The target is the bacterial large ribosomal subunit protein uL24.

Target sequence: MAGLKRIRKNDEVIVIAGRDRGKRGRVTLVDAERNRVVIEGVNLVKRHTKPNPQKQVQGGIVEQEAAIHASNVMLVDPVSGKRTRVGMRTESDGRKVRVSRRKDGGVIDK

Starting minibinder, the first parent sequence: GSYEFPVQFLVLDKDGNVIEIHEADSLEAASEIMAKLEEKGYQYDVYTRTEEEYKEVVKEYKELLEERKKQ

The predicted pose of the binder on its target:
Amino acid sequence: MAGLKRIRKNDEVIVIAGRDRGKRGRVTLVDAERNRVVIEGVNLVKRHTKPNPQKQVQGGIVEQEAAIHASNVMLVDPVSGKRTRVGMRTESDGRKVRVSRRKDGGVIDK
Amino acid sequence: GSYEFPVQFLVLDKDGNVIEIHEADSLEAASEIMAKLEEKGYQYDVYTRTEEEYKEVVKEYKELLEERKKQ
């Protein structure tokens, strides 16, 4: 396995390195192969699309969130509201859920 | 590299989904990636920090094409 998926779509995360350090947001996309994530409101860049009339592609420039390396983010524990490392717990129904490793933390996967 | 944020090339399939991402940390590397993608006929978008960075990449790419025509 390419490692345990620590960060998943819809997680709340905080950026811990780089120009967006300290920003928080919801993960909108995970690129597990490249270990990158897109976070709402983080790493805004200019996206350039070439026009292609034969394929009805309208060109242009839009501002949008670009991916950043997942090593630059940590999850935010929903109970404490603080950044956290992640553990796993098996629920009574056999389902495995991510949990905060903080003593004042909670379950991340709900 | 010379960029704080690497220039990223997002290769798209026919439905517009991103299927590959290539990064460049220099103008020269970006122009070479652009040339390879154009040669293969891929559809792609480019992320840059500023519009000026994009214009510089396009300029460098066009210069690369002119050099190849002289060979």

Nothing here is measured in a lab: structures and outcomes alike are computed predictions.

Carrying F5N/E23Y/E38W, the complex is predicted to be less stable than with the parent sequence. Binder loop residue F5 lies against target N43, V45 and A66, while binder E23 and E38 form salt bridges with target R36 and K50. The mutant has no reliable pose, plausibly because it gives up both nonpolar contact and charge pairing.

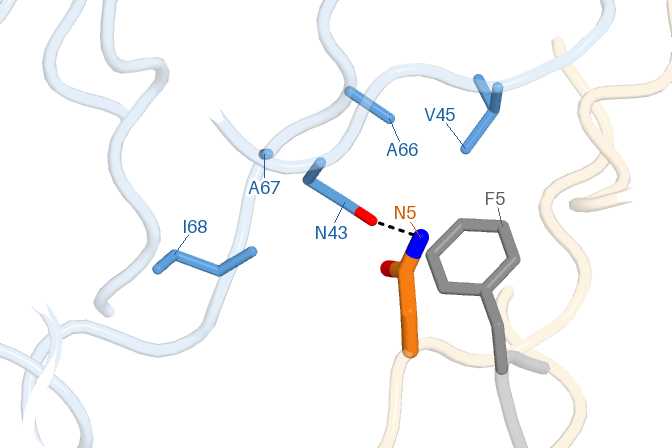
F5N, with the old side chain gray, the new one orange, and target residues including N43, V45 and A66 blue. Here and below, any dashes link polar atoms that lie close in one sampled model; the text counts only contacts that most of the models share.

E4D/L12K/E51S is expected to make the binder far less potent. In the parent sequence, helical E51 rests on target I61, L12 grazes target R47, and E4 has no steady partner. These modest contacts do not readily explain so large a loss.

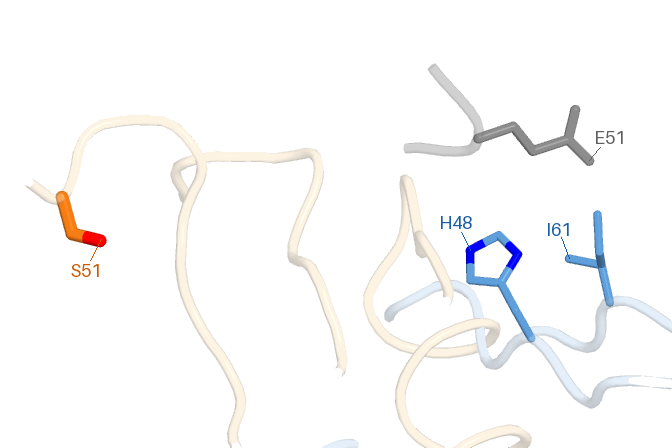
E51S overlaid on the parent pose, near target H48 and I61.

When E20D/Y44N is introduced, the modelled complex is much weaker. Binder E20, in strand 2, makes no lasting contact, and Y44, in strand 3, only brushes target K50. The contacts leave this result unexplained.

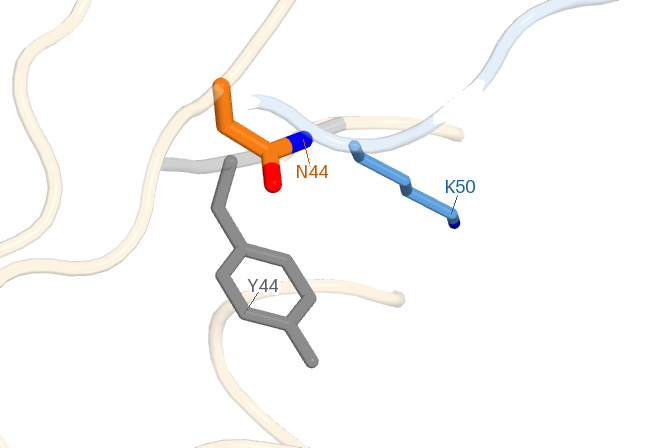
Y44N beside target K50.

The computed effect of E20K/D45S is unfavorable for binding. Binder D45, in strand 3, lies along target R47, H48 and T49, with a salt bridge to R47 and a hydrogen bond to T49. Neutral serine cannot keep that bridge, a likely cost, though E20K may contribute.

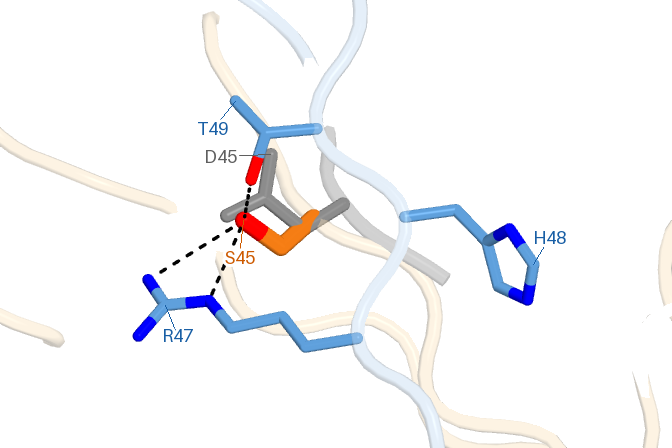
D45S with target R47, H48 and T49.

With L10Y/E38T/T50W in place, the binder is predicted to bind worse. Binder L10 and T50 scarcely reach the target, whereas E38, in helix 1, pairs with target K50. Either the lost charge or the added bulk could explain why no clear pose emerges.

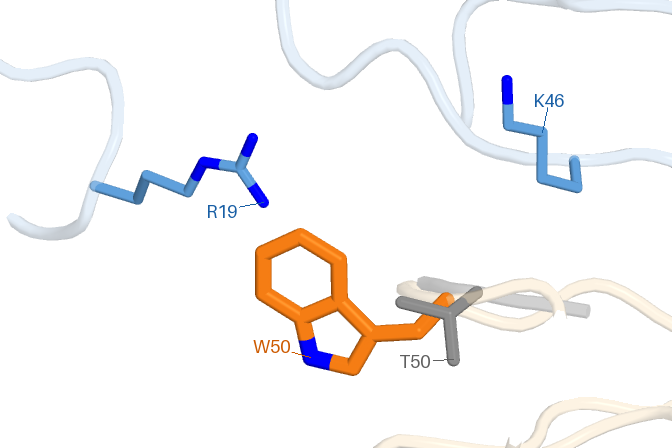
T50W near target R19 and K46.

Under Y47F/T50K, the interface is predicted to become stronger. In strand 3, F47 keeps the ring's contacts with target V45, R47 and A66 but loses those with Q64, including the hydrogen bond, so the hydroxyl appears dispensable. Binder K50, like the threonine before it, only skims target K46 and H48 from its loop. Elsewhere, binder E4 gains a salt bridge with target R19, and binder R49 gains hydrogen bonds to target N43 and the L44 backbone. Neither edit can be credited alone, and both pass into the new parent sequence.

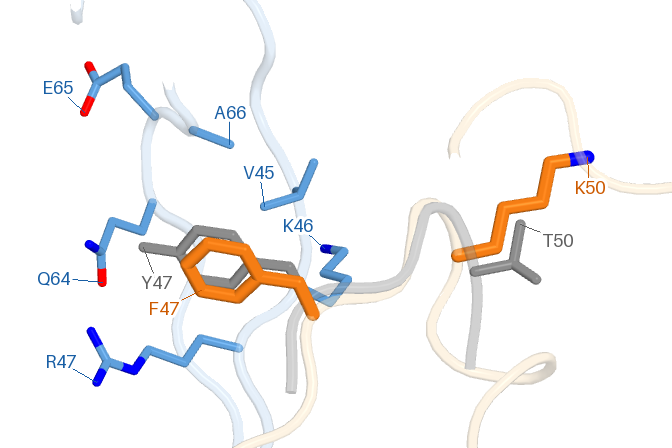
Y47F/T50K with target V45, K46, R47, Q64 and A66.

Carrying D45E/V46Q/T48V, the modelled complex appears far less stable than with the new parent sequence. Binder V46 and T48 pair backbone to backbone with target H48 and K46, respectively, as neighboring strands do in a sheet. Valine lacks the hydroxyl that T48 offers target H48, and the longer glutamate may misplace the charge facing target R47.

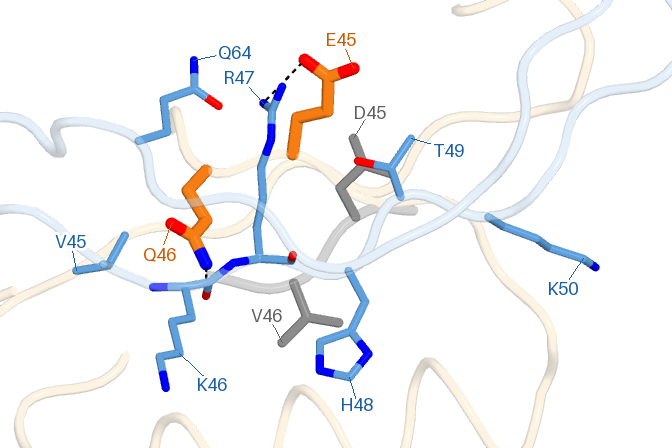
D45E/V46Q with target K46, R47, H48 and T49.

E23D/E38W/T48S leaves the binder far less potent in the prediction. Aspartate shortens the reach from binder strand 2 toward target R36, and tryptophan cannot form a salt bridge with target K50. Serine keeps a hydroxyl but offers target H48 less surface. Any of these could matter.

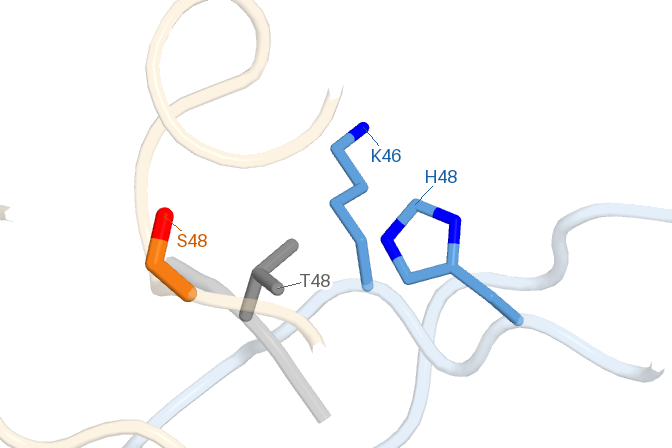
T48S overlaid on the parent pose, with target K46 and H48.

When F5N/V46I is introduced, the computed complex is weaker. Binder F5 sits against target V45 and A66, whereas N5 merely grazes target R19. Binder I46 retains the backbone hydrogen bond to target H48 but no longer packs against it. Losing the ring's nonpolar contact is a plausible cause, though the edits are not separated.

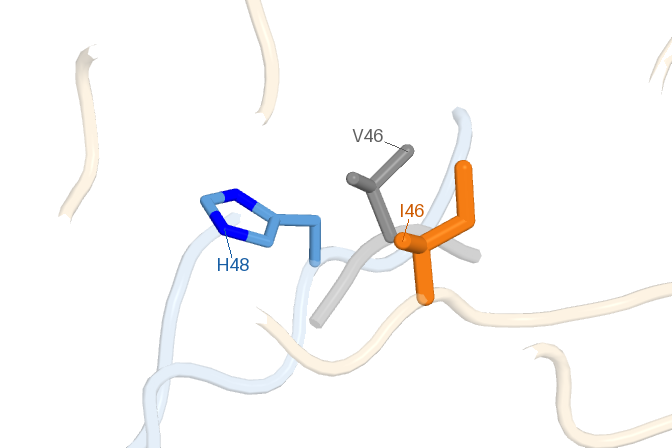
V46I beside target H48.

The predicted effect of V46E/T48Y/R49M is strongly unfavorable. Binder loop residue R49 hydrogen-bonds to target N43 and L44, and leans on target R19 despite their like charges. Methionine lacks arginine's polar tip, while a new charge at binder position 46 and a large ring at 48 may disturb the strand pairing.

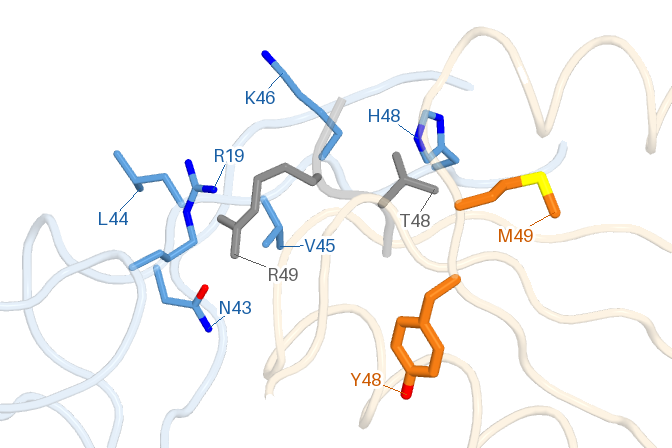
T48Y/R49M overlaid on the parent pose, with target R19, N43, L44 and H48.

With V46I/R49A in place, the binder is expected to bind far worse. Alanine removes the like charge near target R19, but also the side chain that reaches target N43 and L44. Because I46 preserves strand pairing in F5N/V46I, suspicion falls mainly on the missing arginine.

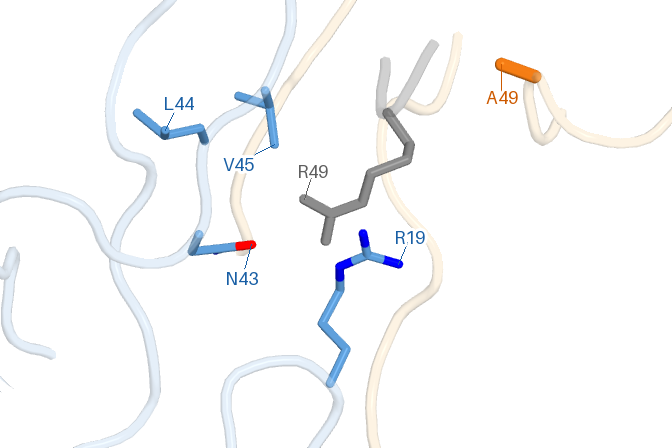
R49A overlaid on the parent pose, with target R19, N43, L44 and V45.

Under D45T/V46S/R49K, the modelled interface becomes much weaker. Threonine cannot pair charges with target R47, and serine presents less nonpolar surface to target H48. Lysine stays positive but may not reproduce arginine's hydrogen bonds. With no dependable pose, these remain inferences.

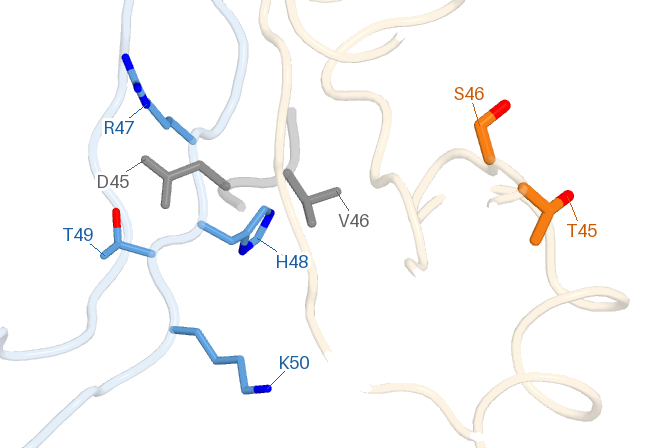
D45T/V46S overlaid on the parent pose, with target R47, H48, T49 and K50.

Carrying F5N/V18A, the complex is computed to be far less stable. The binder again loses the ring that covers target V45 and A66. Its loop residue V18 hardly meets target R47, so the contacts do not explain why the loss exceeds that of F5N/V46I.

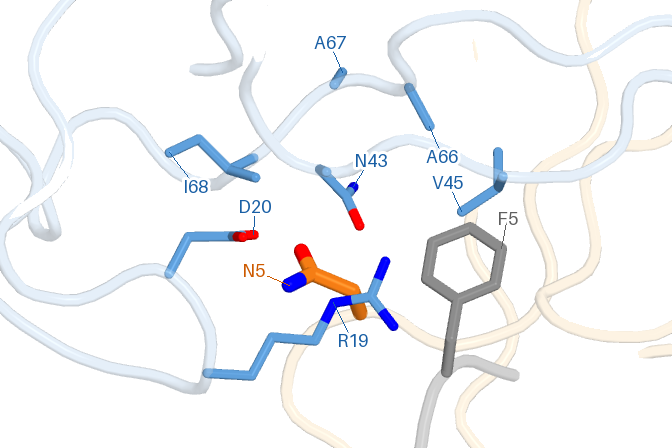
F5N with target R19, N43, V45 and A66.

Y44Q/E51T is predicted to render the binder much less potent. Binder Y44 lightly touches target K50, and E51 rests on target I61, which a shorter threonine may not reach. Both positions also change in earlier large losses, but never alone.

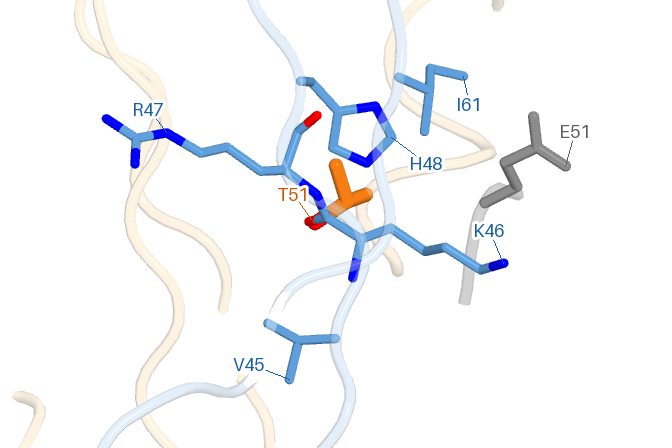
E51T overlaid on the parent pose, with target K46, H48 and I61.

When F47A/R49E is introduced, the predicted complex is far weaker. Alanine removes the ring lying on target V45, R47 and A66. Glutamate might attract target R19, but cannot donate arginine's hydrogen bonds, and any such attraction fails to rescue this mutant.

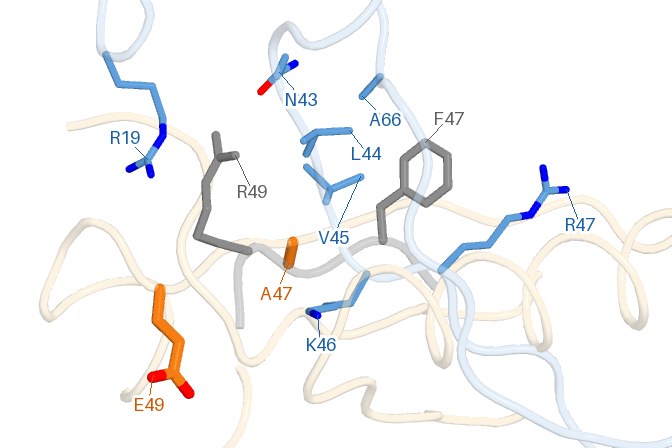
F47A/R49E overlaid on the parent pose, with target R19, N43, V45, R47 and A66.

F47D/R49F/E51Y is computed to be highly unfavorable for binding. Aspartate brings a charge toward nonpolar target V45 and A66, phenylalanine cannot hydrogen-bond to target N43, and tyrosine adds bulk near target I61. Each could contribute to the lack of a settled pose.

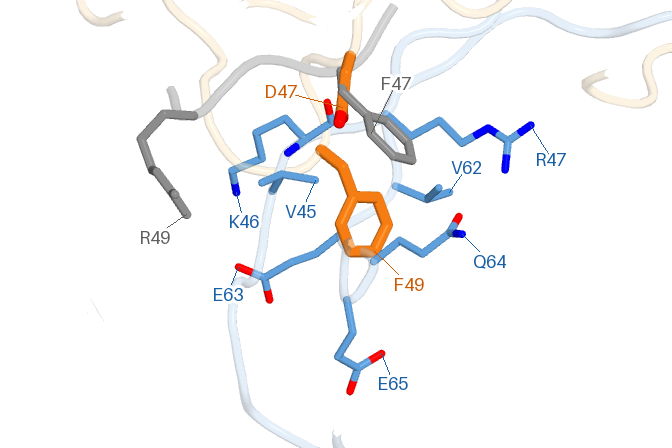
F47D/R49F overlaid on the parent pose, with target V45, K46, R47 and Q64.

With L10F/F47Y/K50M in place, modelled binding is far worse. Binder position 47, over target V45, R47 and A66, regains its original tyrosine, while binder L10 and K50 have only glancing contacts to lose. Since the starting design accommodates Y47, the contacts do not account for the size of the drop.

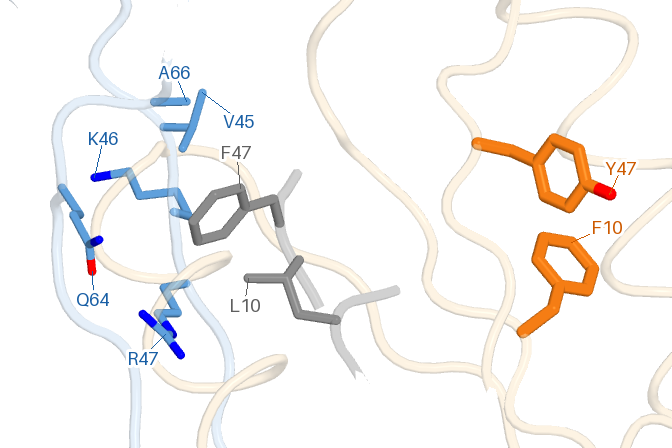
L10F/F47Y overlaid on the parent pose, with target V45, R47, Q64 and A66.

Under L10F/V46I/E53D, the interface is predicted to become much stronger. Where L10 in binder strand 1 only brushes target R47, F10 settles against target V38 and A66, nonpolar residues that plausibly suit its ring. Binder I46 keeps the backbone bond to target H48 without valine's packing, and position 53 in helix 2 still has no steady partner.

Elsewhere, binder Q8 now touches target A67 and hydrogen-bonds to its backbone, and binder V18 meets target L29. Binder E4, F5 and R49 lose their links to target R19, V45 and L44, respectively. F10 is a tempting explanation, but L10F and V46I each also occur in losing mutants, so the credit belongs to the combination, which is carried forward.

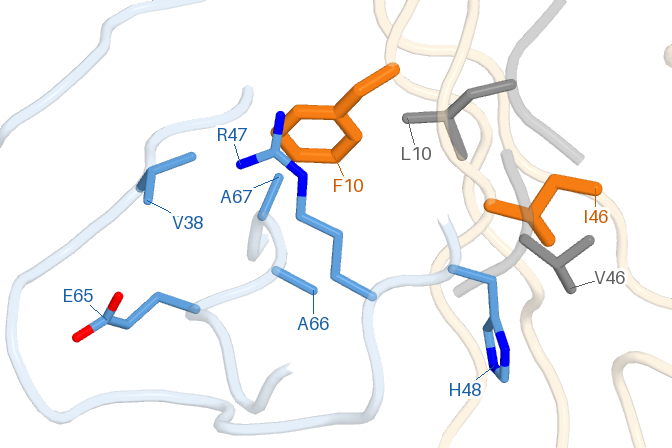
L10F/V46I with target V38, R47, H48, A66 and A67.

The best design overall carries L10F/V46I/Y47F/T50K/E53D and is predicted to bind far better than the start.

Final sequence: GSYEFPVQFFVLDKDGNVIEIHEADSLEAASEIMAKLEEKGYQYDIFTRKEEDYKEVVKEYKELLEERKKQ

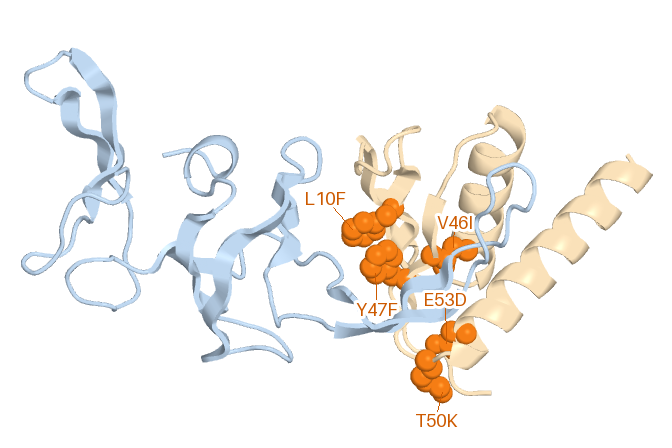
The final complex, target pale blue and binder pale orange, with side chains that differ from the start as orange spheres.

The predictions favor a binder whose strand 3 pairs with the target, joining the backbone at positions 46 and 48 to target H48 and K46. Along that strand they favor D45 facing target R47 and T49, valine or isoleucine at 46, phenylalanine at 47 over target V45 and A66, and T48 against target H48, followed by R49 reaching target N43. Around this core, the best design sets an aromatic F10 on target V38 and A66, a polar Q8 by target A67, acidic E23 and E38 opposite target R36 and K50, and E51 on target I61.

They disfavor mutants that remove those acids, replace T48 or R49, put polar side chains at 46, or strip the ring from binder position 5, 44 or 47. Because every mutant combines edits, these preferences are inferred from combinations rather than established one position at a time.